# Fitting a minibinder to the McjB C-terminal domain

A loop proline stands out at this site, lying where the binder's third and fourth helices both reach the target. Around it are hydrophobic strands and loops of mixed chemistry. The target is a Croceicoccus protein containing the C-terminal domain of the microcin J25-processing protein McjB, and the binder is an 86-residue minibinder. All structures and binding effects described here are computed, and none is measured.

Target sequence: MTRVRLRALEAMALLLAARMIVRFVPLRRLGRILGKSEPYALRQDVGAVSAEDELAARQCAAAVRRAAFRLPGTLCLPQAIGLRWMMERRGMDSTVVVGIRPAGERGTAHDLHAWVELNGQTILGDSDGMHASLLQFRS

Starting binder: GPFNYGFASKRWQKEFEDYIKENPEKLAKLIEKIKKELPDLSDEEIKELAKFFAFVLYFFLGSPEPFSKKMFKAFMKEVREIYKRQ

Here is the predicted structure of the unmutated complex.
Amino acid sequence: MTRVRLRALEAMALLLAARMIVRFVPLRRLGRILGKSEPYALRQDVGAVSAEDELAARQCAAAVRRAAFRLPGTLCLPQAIGLRWMMERRGMDSTVVVGIRPAGERGTAHDLHAWVELNGQTILGDSDGMHASLLQFRS
Amino acid sequence: GPFNYGFASKRWQKEFEDYIKENPEKLAKLIEKIKKELPDLSDEEIKELAKFFAFVLYFFLGSPEPFSKKMFKAFMKEVREIYKRQ
Repeated sequence: MTRVRLRALEAMALLLAARMIVRFVPLRRLGRILGKSEPYALRQDVGAVSAEDELAARQCAAAVRRAAFRLPGTLCLPQAIGLRWMMERRGMDSTVVVGIRPAGERGTAHDLHAWVELNGQTILGDSDGMHASLLQFRS
Repeated sequence: GPFNYGFASKRWQKEFEDYIKENPEKLAKLIEKIKKELPDLSDEEIKELAKFFAFVLYFFLGSPEPFSKKMFKAFMKEVREIYKRQ
């Protein structure tokens, strides 16, 4: 079984588990999974991440994106949790960010979004750039 | 969009709404703070933004109050930049 297929199976299993957790566990109790909440307005530390680790993280993110595509209705928070778990299993740190889209003048609705950053770059959960960052959760 | 409402389930929305019904002053305080920072928004727009802000703080921190004045100001700056792009 190839490394790509193994990552795909792992991502699917973890994403399903993350969906169950989000369905049944209140957000206040997700701290053991997400880590300590911090204001996002703080400057992020610049850490050295090897090219090998960066590639592995992006491959995990791609596997989660593909798994979410196959599971209609999969939301952004389960995806962020799934990627956090895949990266933890590989000894890699990650940052989950939560932000708010402010409503526009012509009925653009407010919404909430969660995404994953590595070295200050979004690796999972890219959106339209219209979310103001509020909280971060470093692993 | 594909990530709108990505973690705000009906169950969590109901719990937050019940909390605010029992603690209406906490949302009112946020509305006043946001109005000072974004005076050009309508009262309805400010109220809705305050609800989302309070929701995130309540569910992740256990309180709808901002961490600090510095954190609140930084968030408001990002919100203003987003409105400029619209």

Each design makes one edit to the working design, meaning the best so far, and is compared with it.

## Helices 3 and 4 across the site

Design 1 changes Y to F at position 58 in helix 3, where the tyrosine hydrogen-bonds to target R28. What happens to binding?

Prediction: Binding stays about the same, and the starting binder remains the working design. Phenylalanine lacks the hydroxyl and makes no lasting target contact, which suggests that this hydrogen bond contributes little.

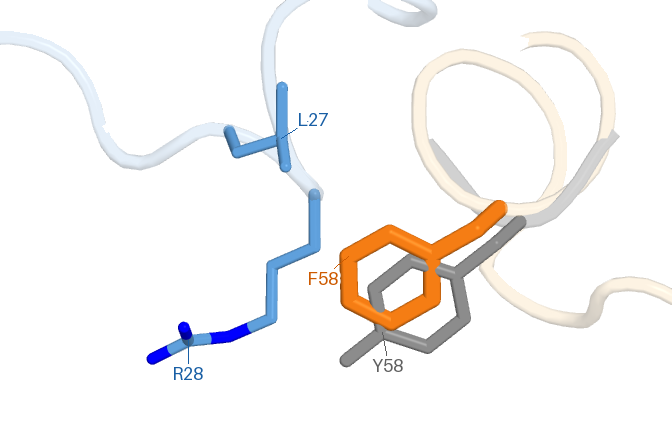
Y to F at position 58 beside target L27 and R28, with the old side chain gray, the new one orange and target residues blue. Here and below, any dashes link polar atoms that lie close in one sampled model; the text goes by what most predictions agree on, which may be fewer bonds.

Binder E78, in helix 4, rests against target A132 and hydrogen-bonds to the backbone of S133. Is E to Q at position 78 affinity-enhancing, affinity-reducing or neutral?

Prediction: Affinity-enhancing, so Q78 enters the working design. Glutamine keeps both interactions, while binder W12 and F60 gain contact with target L30. A neutral amide probably costs less than a carboxylate to withdraw from water against this uncharged stretch of strand.

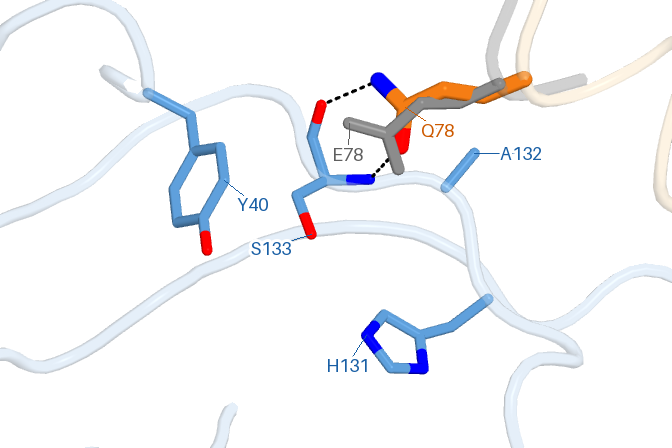
E to Q at position 78, with target Y40, H131, A132 and S133.

Binder V56, in helix 3, nestles against target L134 and L135. Should V to I at position 56 bind worse than the working design?

Prediction: Yes, worse, and valine stays. The modelled complex has no reliable arrangement, so its contacts cannot be read. One possibility is that this hydrophobic spot has no room for an extra carbon.

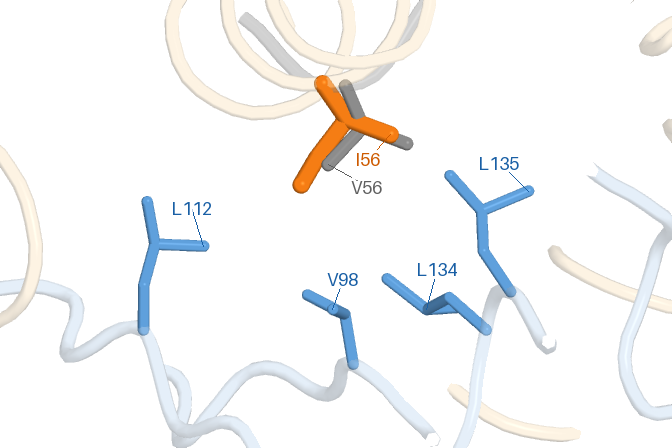
V to I at position 56, with target V98, L112, L134 and L135.

Binder K70, in helix 4, has no lasting contact with the target. For K to E at position 70, what is the direction of any change in binding?

Prediction: Upward. Binding improves, and E70 is carried forward. Glutamate also stays clear of the target, although binder F7 and L49 gain contacts with target H113 and H110, respectively. No direct contact explains the gain; the charge reversal may act through longer-range electrostatics or helix stability.

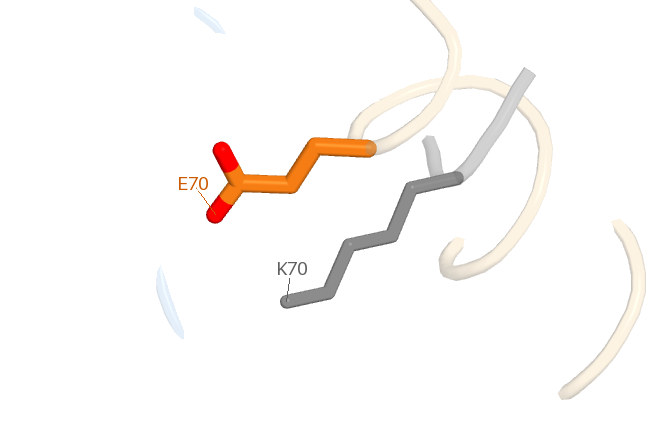
K to E at position 70, with no target residue close enough to be drawn.

## The binder's loops and the near end of helix 3

Binder E45, early in helix 3, only grazes target H110. Does E to L at position 45 affect binding?

Prediction: It seems to weaken binding, so the edit is dropped. Leucine finds no steady partner, the binder shifts, and its E48, L49 and F52 lose their packing against target H110. A polar, acidic side chain may suit this rim better than a greasy one.

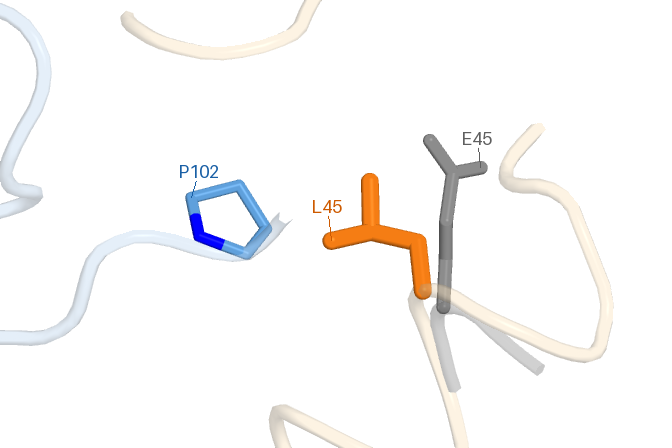
E to L at position 45 near target P102, with the old binder laid onto the new pose.

Suppose the edit is G to V at position 6, where the binder's opening loop brushes target L75, C76 and L112. What happens to binding?

Prediction: Binding decreases, and glycine is retained. Valine brushes only target L75, and binder F7 loses contact with target H113. The loop may need glycine's small size or backbone freedom.

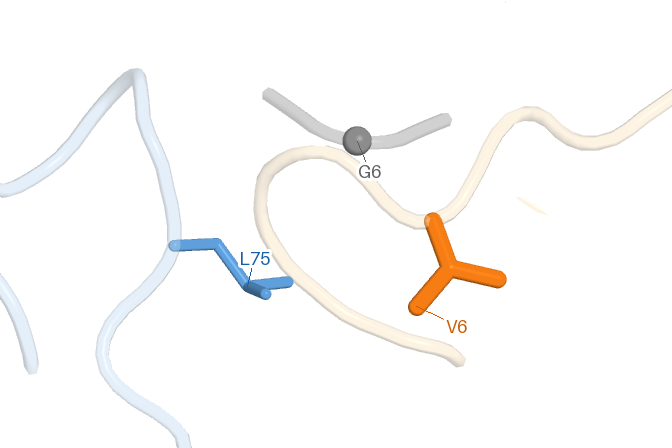
G to V at position 6 near target L75, with the old binder laid onto the new pose.

Binder S68 lies in the loop between helices 3 and 4, without a regular target partner. Does S to W at position 68 enhance affinity, reduce it or leave it alone?

Prediction: It reduces affinity sharply, and serine stays. No dependable binding pose emerges, so the cause is uncertain. The bulky indole might disturb the turn that places binder F67 and M71 against target P39.

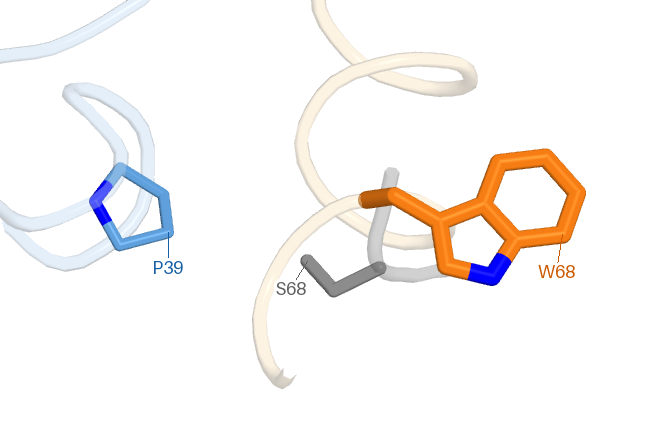
S to W at position 68, with target P39.

Binder F52, in helix 3, lies against target I100, H110, D111 and L112. Should F to R at position 52 bind worse than the working design?

Prediction: No, it should bind far better, and R52 joins the working design. Arginine still touches target I100 and D111, but adds a salt bridge to D111 and hydrogen bonds to the backbone of R101 and P102. Binder G6 also gains a backbone hydrogen bond with target L112. Arginine's carbon stem likely preserves some packing while its charged tip satisfies polar groups that a phenyl ring cannot.

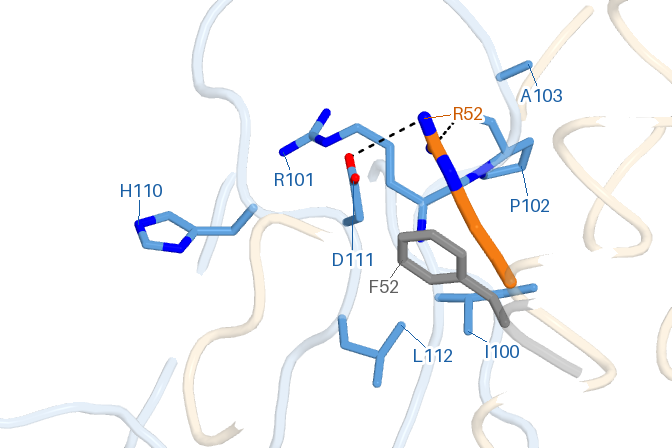
F to R at position 52, with target I100, R101, P102, A103, H110, D111 and L112.

Binder E45 now makes glancing contact with target A103. With E to D at position 45, which way does binding move, if at all?

Prediction: No clear movement, so E45 remains. Aspartate settles against target A103, while the bond between binder G6 and target L112 disappears. Taken with the leucine result, this suggests that acidic character matters more here than length.

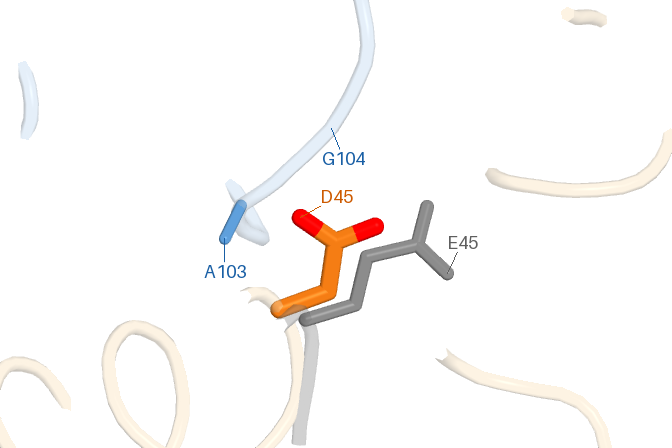
E to D at position 45, with target A103 and G104.

## The target's arginine-bearing flank and the face under helix 4

In the working design, binder Y58 just skims target R28. Does Y to Q at position 58 alter binding?

Prediction: It appears to weaken binding, and tyrosine stays. Glutamine holds no steady contact, the pose moves, and binder R52 loses its packing against target D111. Since phenylalanine is tolerated in the earlier design, the aromatic ring may help support the binder's shape.

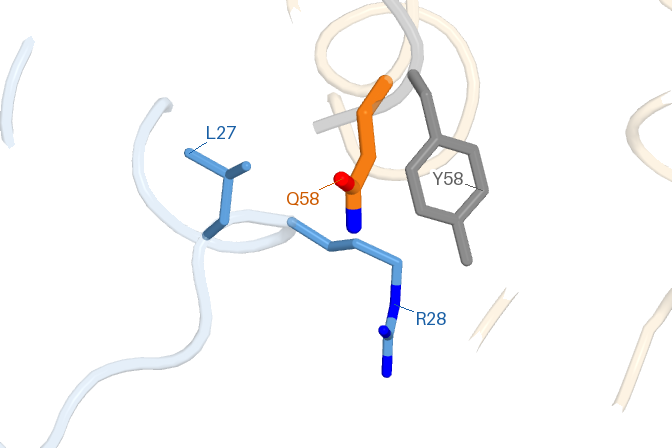
Y to Q at position 58, with target L27 and R28.

Consider V to Y at position 79, where the helix 4 valine leans on target P102. What happens to binding?

Prediction: Binding decreases, so valine is kept. Tyrosine touches target I100 and P102 and hydrogen-bonds to the backbone of A103, but binder F75 loses target I100 and A132. The larger ring probably makes its contacts at its neighbor's expense.

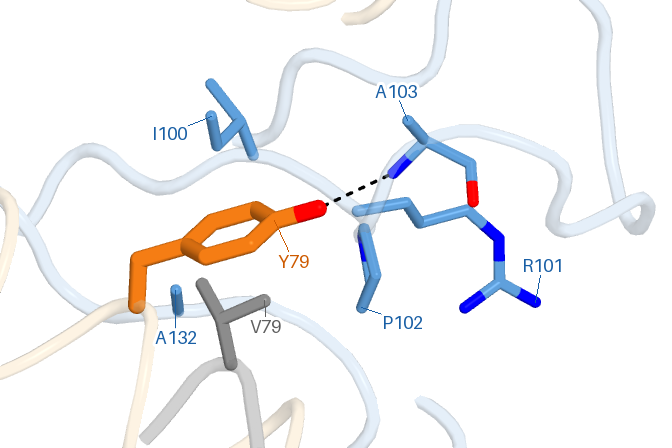
V to Y at position 79, with target I100, R101, P102, A103 and A132.

Binder R11, in helix 1, hydrogen-bonds to the backbone of target R23. Is R to Y at position 11 affinity-enhancing, affinity-reducing or neutral?

Prediction: Neutral, and the working design is unchanged. Tyrosine has no persistent target contact. The lost bond may be worth little, perhaps because it brings two positively charged residues close together.

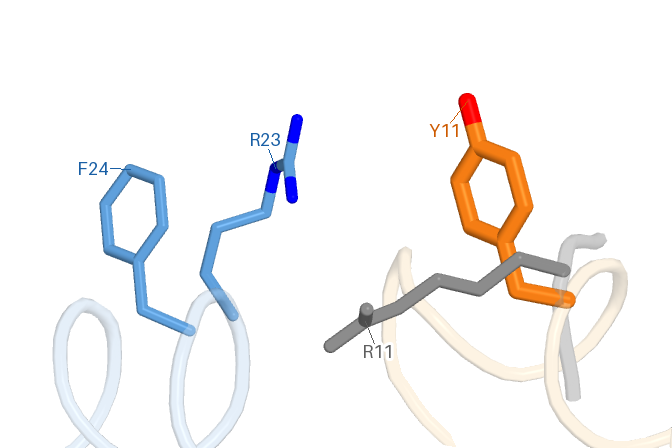
R to Y at position 11, with target R23 and F24.

Binder Q78 sits against target A132 and S133, hydrogen-bonding to the latter's backbone. Should Q to W at position 78 bind worse than the working design?

Prediction: Yes, far worse, and glutamine remains. Tryptophan reaches target I100, R101, P102 and A132 and bonds to the backbone of M130 in place of S133. The binder shifts, and its L49 leaves target P102. Accommodating the indole seems to pull the wider interface out of register.

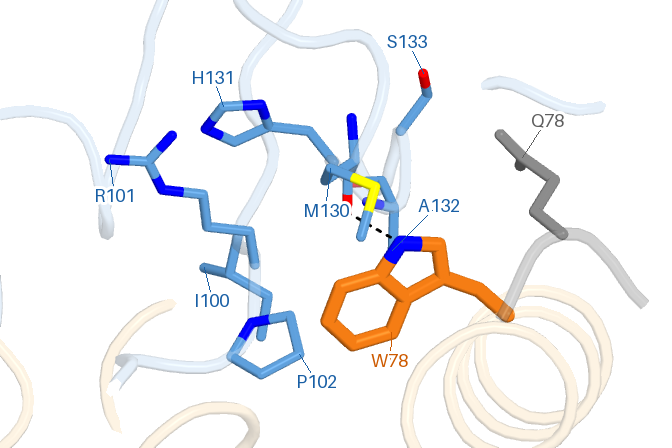
Q to W at position 78, with target I100 through P102 and M130 through S133.

## The target's strands and bordering loops

Binder F53, in helix 3, contacts target L134. For F to Y at position 53, what is the direction of any change in binding?

Prediction: Upward. Binding improves, and Y53 is carried forward. Tyrosine keeps the same contact, while binder G6 and R11 lose their hydrogen bonds to the target backbone. The contacts do not explain the gain, though the hydroxyl may suit a partly exposed ring edge.

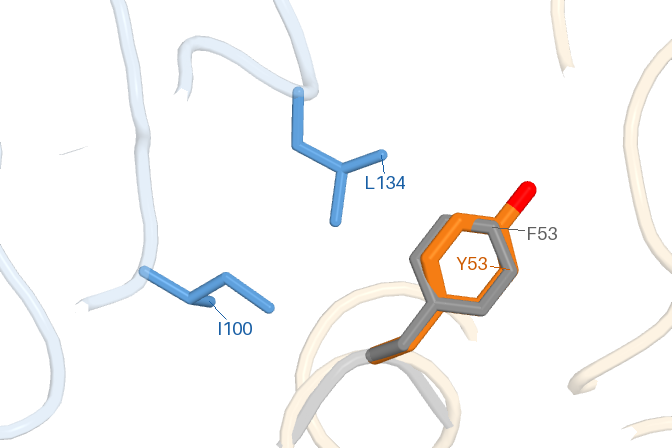
F to Y at position 53, with target I100 and L134.

Binder Y83, late in helix 4, rests on target P102 and hydrogen-bonds to the backbone of A103. Does Y to K at position 83 affect binding?

Prediction: It does not appear to, and tyrosine stays. Lysine only brushes target A103. The ring may be dispensable because other binder residues also cover target P102.

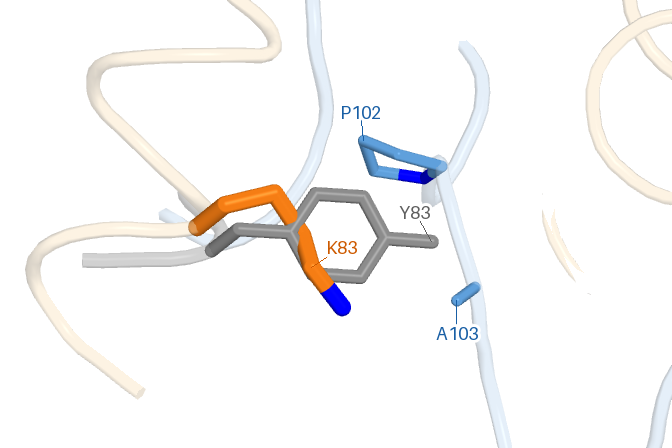
Y to K at position 83, with target P102 and A103.

Binder F7, in the opening loop, has no stable target contact in the working design. What happens to binding with F to W at position 7?

Prediction: Binding stays put, and the edit is not adopted. Tryptophan also finds no steady partner, although binder N4 gains a hydrogen bond to target H110. A larger ring presumably adds little when it is not seated on the target.

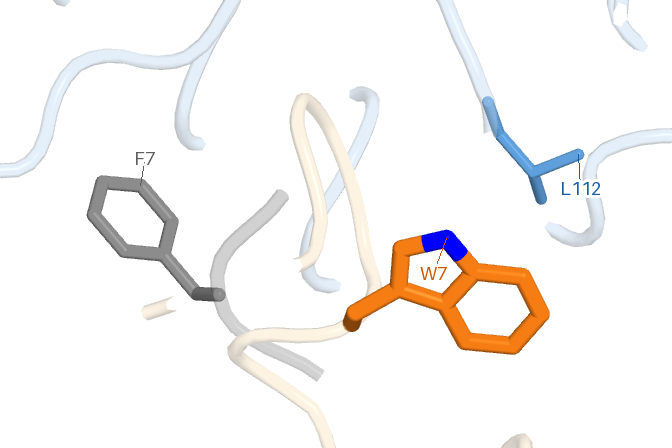
F to W at position 7 near target L112, with the old binder laid onto the new pose.

Binder R52 touches target I100, pairs with D111 and bonds to the backbone of R101 and P102. Does R to A at position 52 enhance affinity, reduce it or leave it alone?

Prediction: It reduces affinity, so arginine is retained. Alanine keeps only the contact with target I100, the pose changes, and binder L57 loses target L134 and L135. As with phenylalanine, the missing polar interactions are the likely reason it trails arginine.

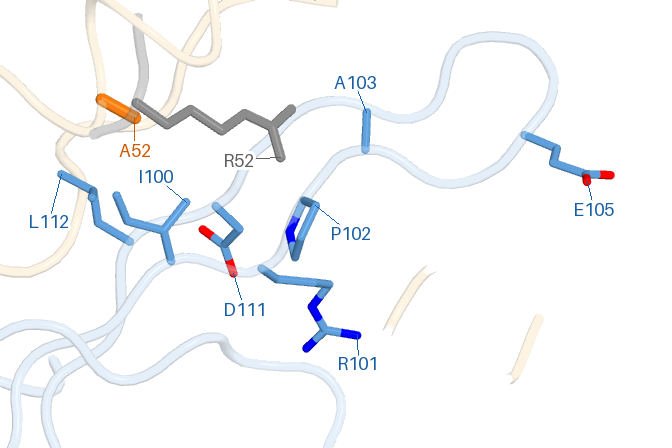
R to A at position 52, with target I100, R101, P102, A103, E105, D111 and L112.

Binder L61, at the end of helix 3, lightly touches target S37 and L135. Should L to N at position 61 bind worse than the working design?

Prediction: No, about the same, and leucine stays. Asparagine hydrogen-bonds to target S37, while target R28 gains a salt bridge with binder E15 and loses a backbone bond with binder F59. These changes may roughly cancel.

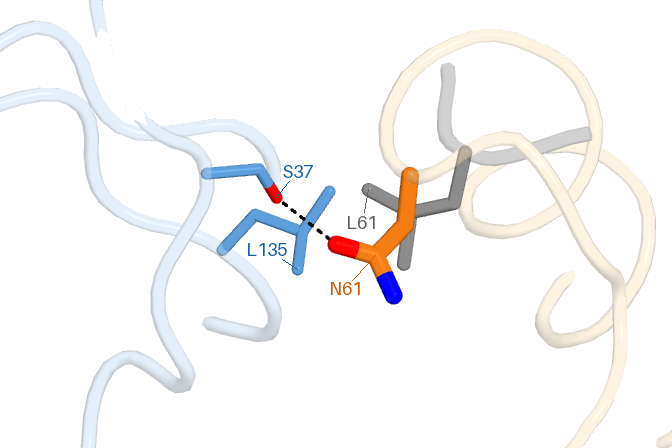
L to N at position 61, with target S37 and L135.

## The whole interface

The best design overall combines E to Q at position 78, K to E at position 70, F to R at position 52 and F to Y at position 53. It is predicted to bind far better than the start, with a confidently modelled interface.

Final binder: GPFNYGFASKRWQKEFEDYIKENPEKLAKLIEKIKKELPDLSDEEIKELAKRYAFVLYFFLGSPEPFSKEMFKAFMKQVREIYKRQ

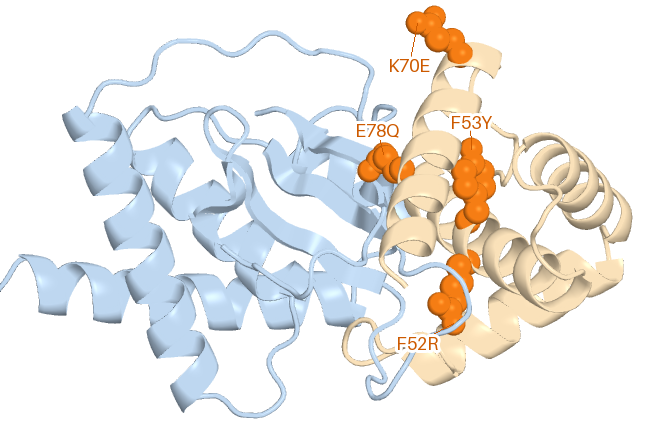
The final complex, with the target pale blue, the binder pale orange and the side chains that differ from the start as orange spheres.

The predictions favor a hydrophobic center with a well-placed positive charge beside it. Binder V56, L57, F60 and F75 cover the target's strands around V98, I100, L134 and L135, while L49, V79 and I82 surround target P102. Of these binder positions, only 56 and 79 are tested, and valine is preferred at both. Arginine at position 52 gives the largest predicted gain, apparently by linking target D111 to the backbone of the proline loop.

The predictions also favor glutamine at position 78 against target S133, tyrosine at 53 and glutamate at 70, though contacts do not explain the last two. They support keeping an aromatic ring at 58, an acidic side chain at 45 and glycine at 6. Positions 7, 11, 61 and 83 tolerate the replacements tried.

The main thing to avoid is added bulk at binder positions 6, 56, 68, 78 and 79. Even where a larger side chain reaches new target residues, predicted binding falls, probably because the surrounding interface gives up its fit.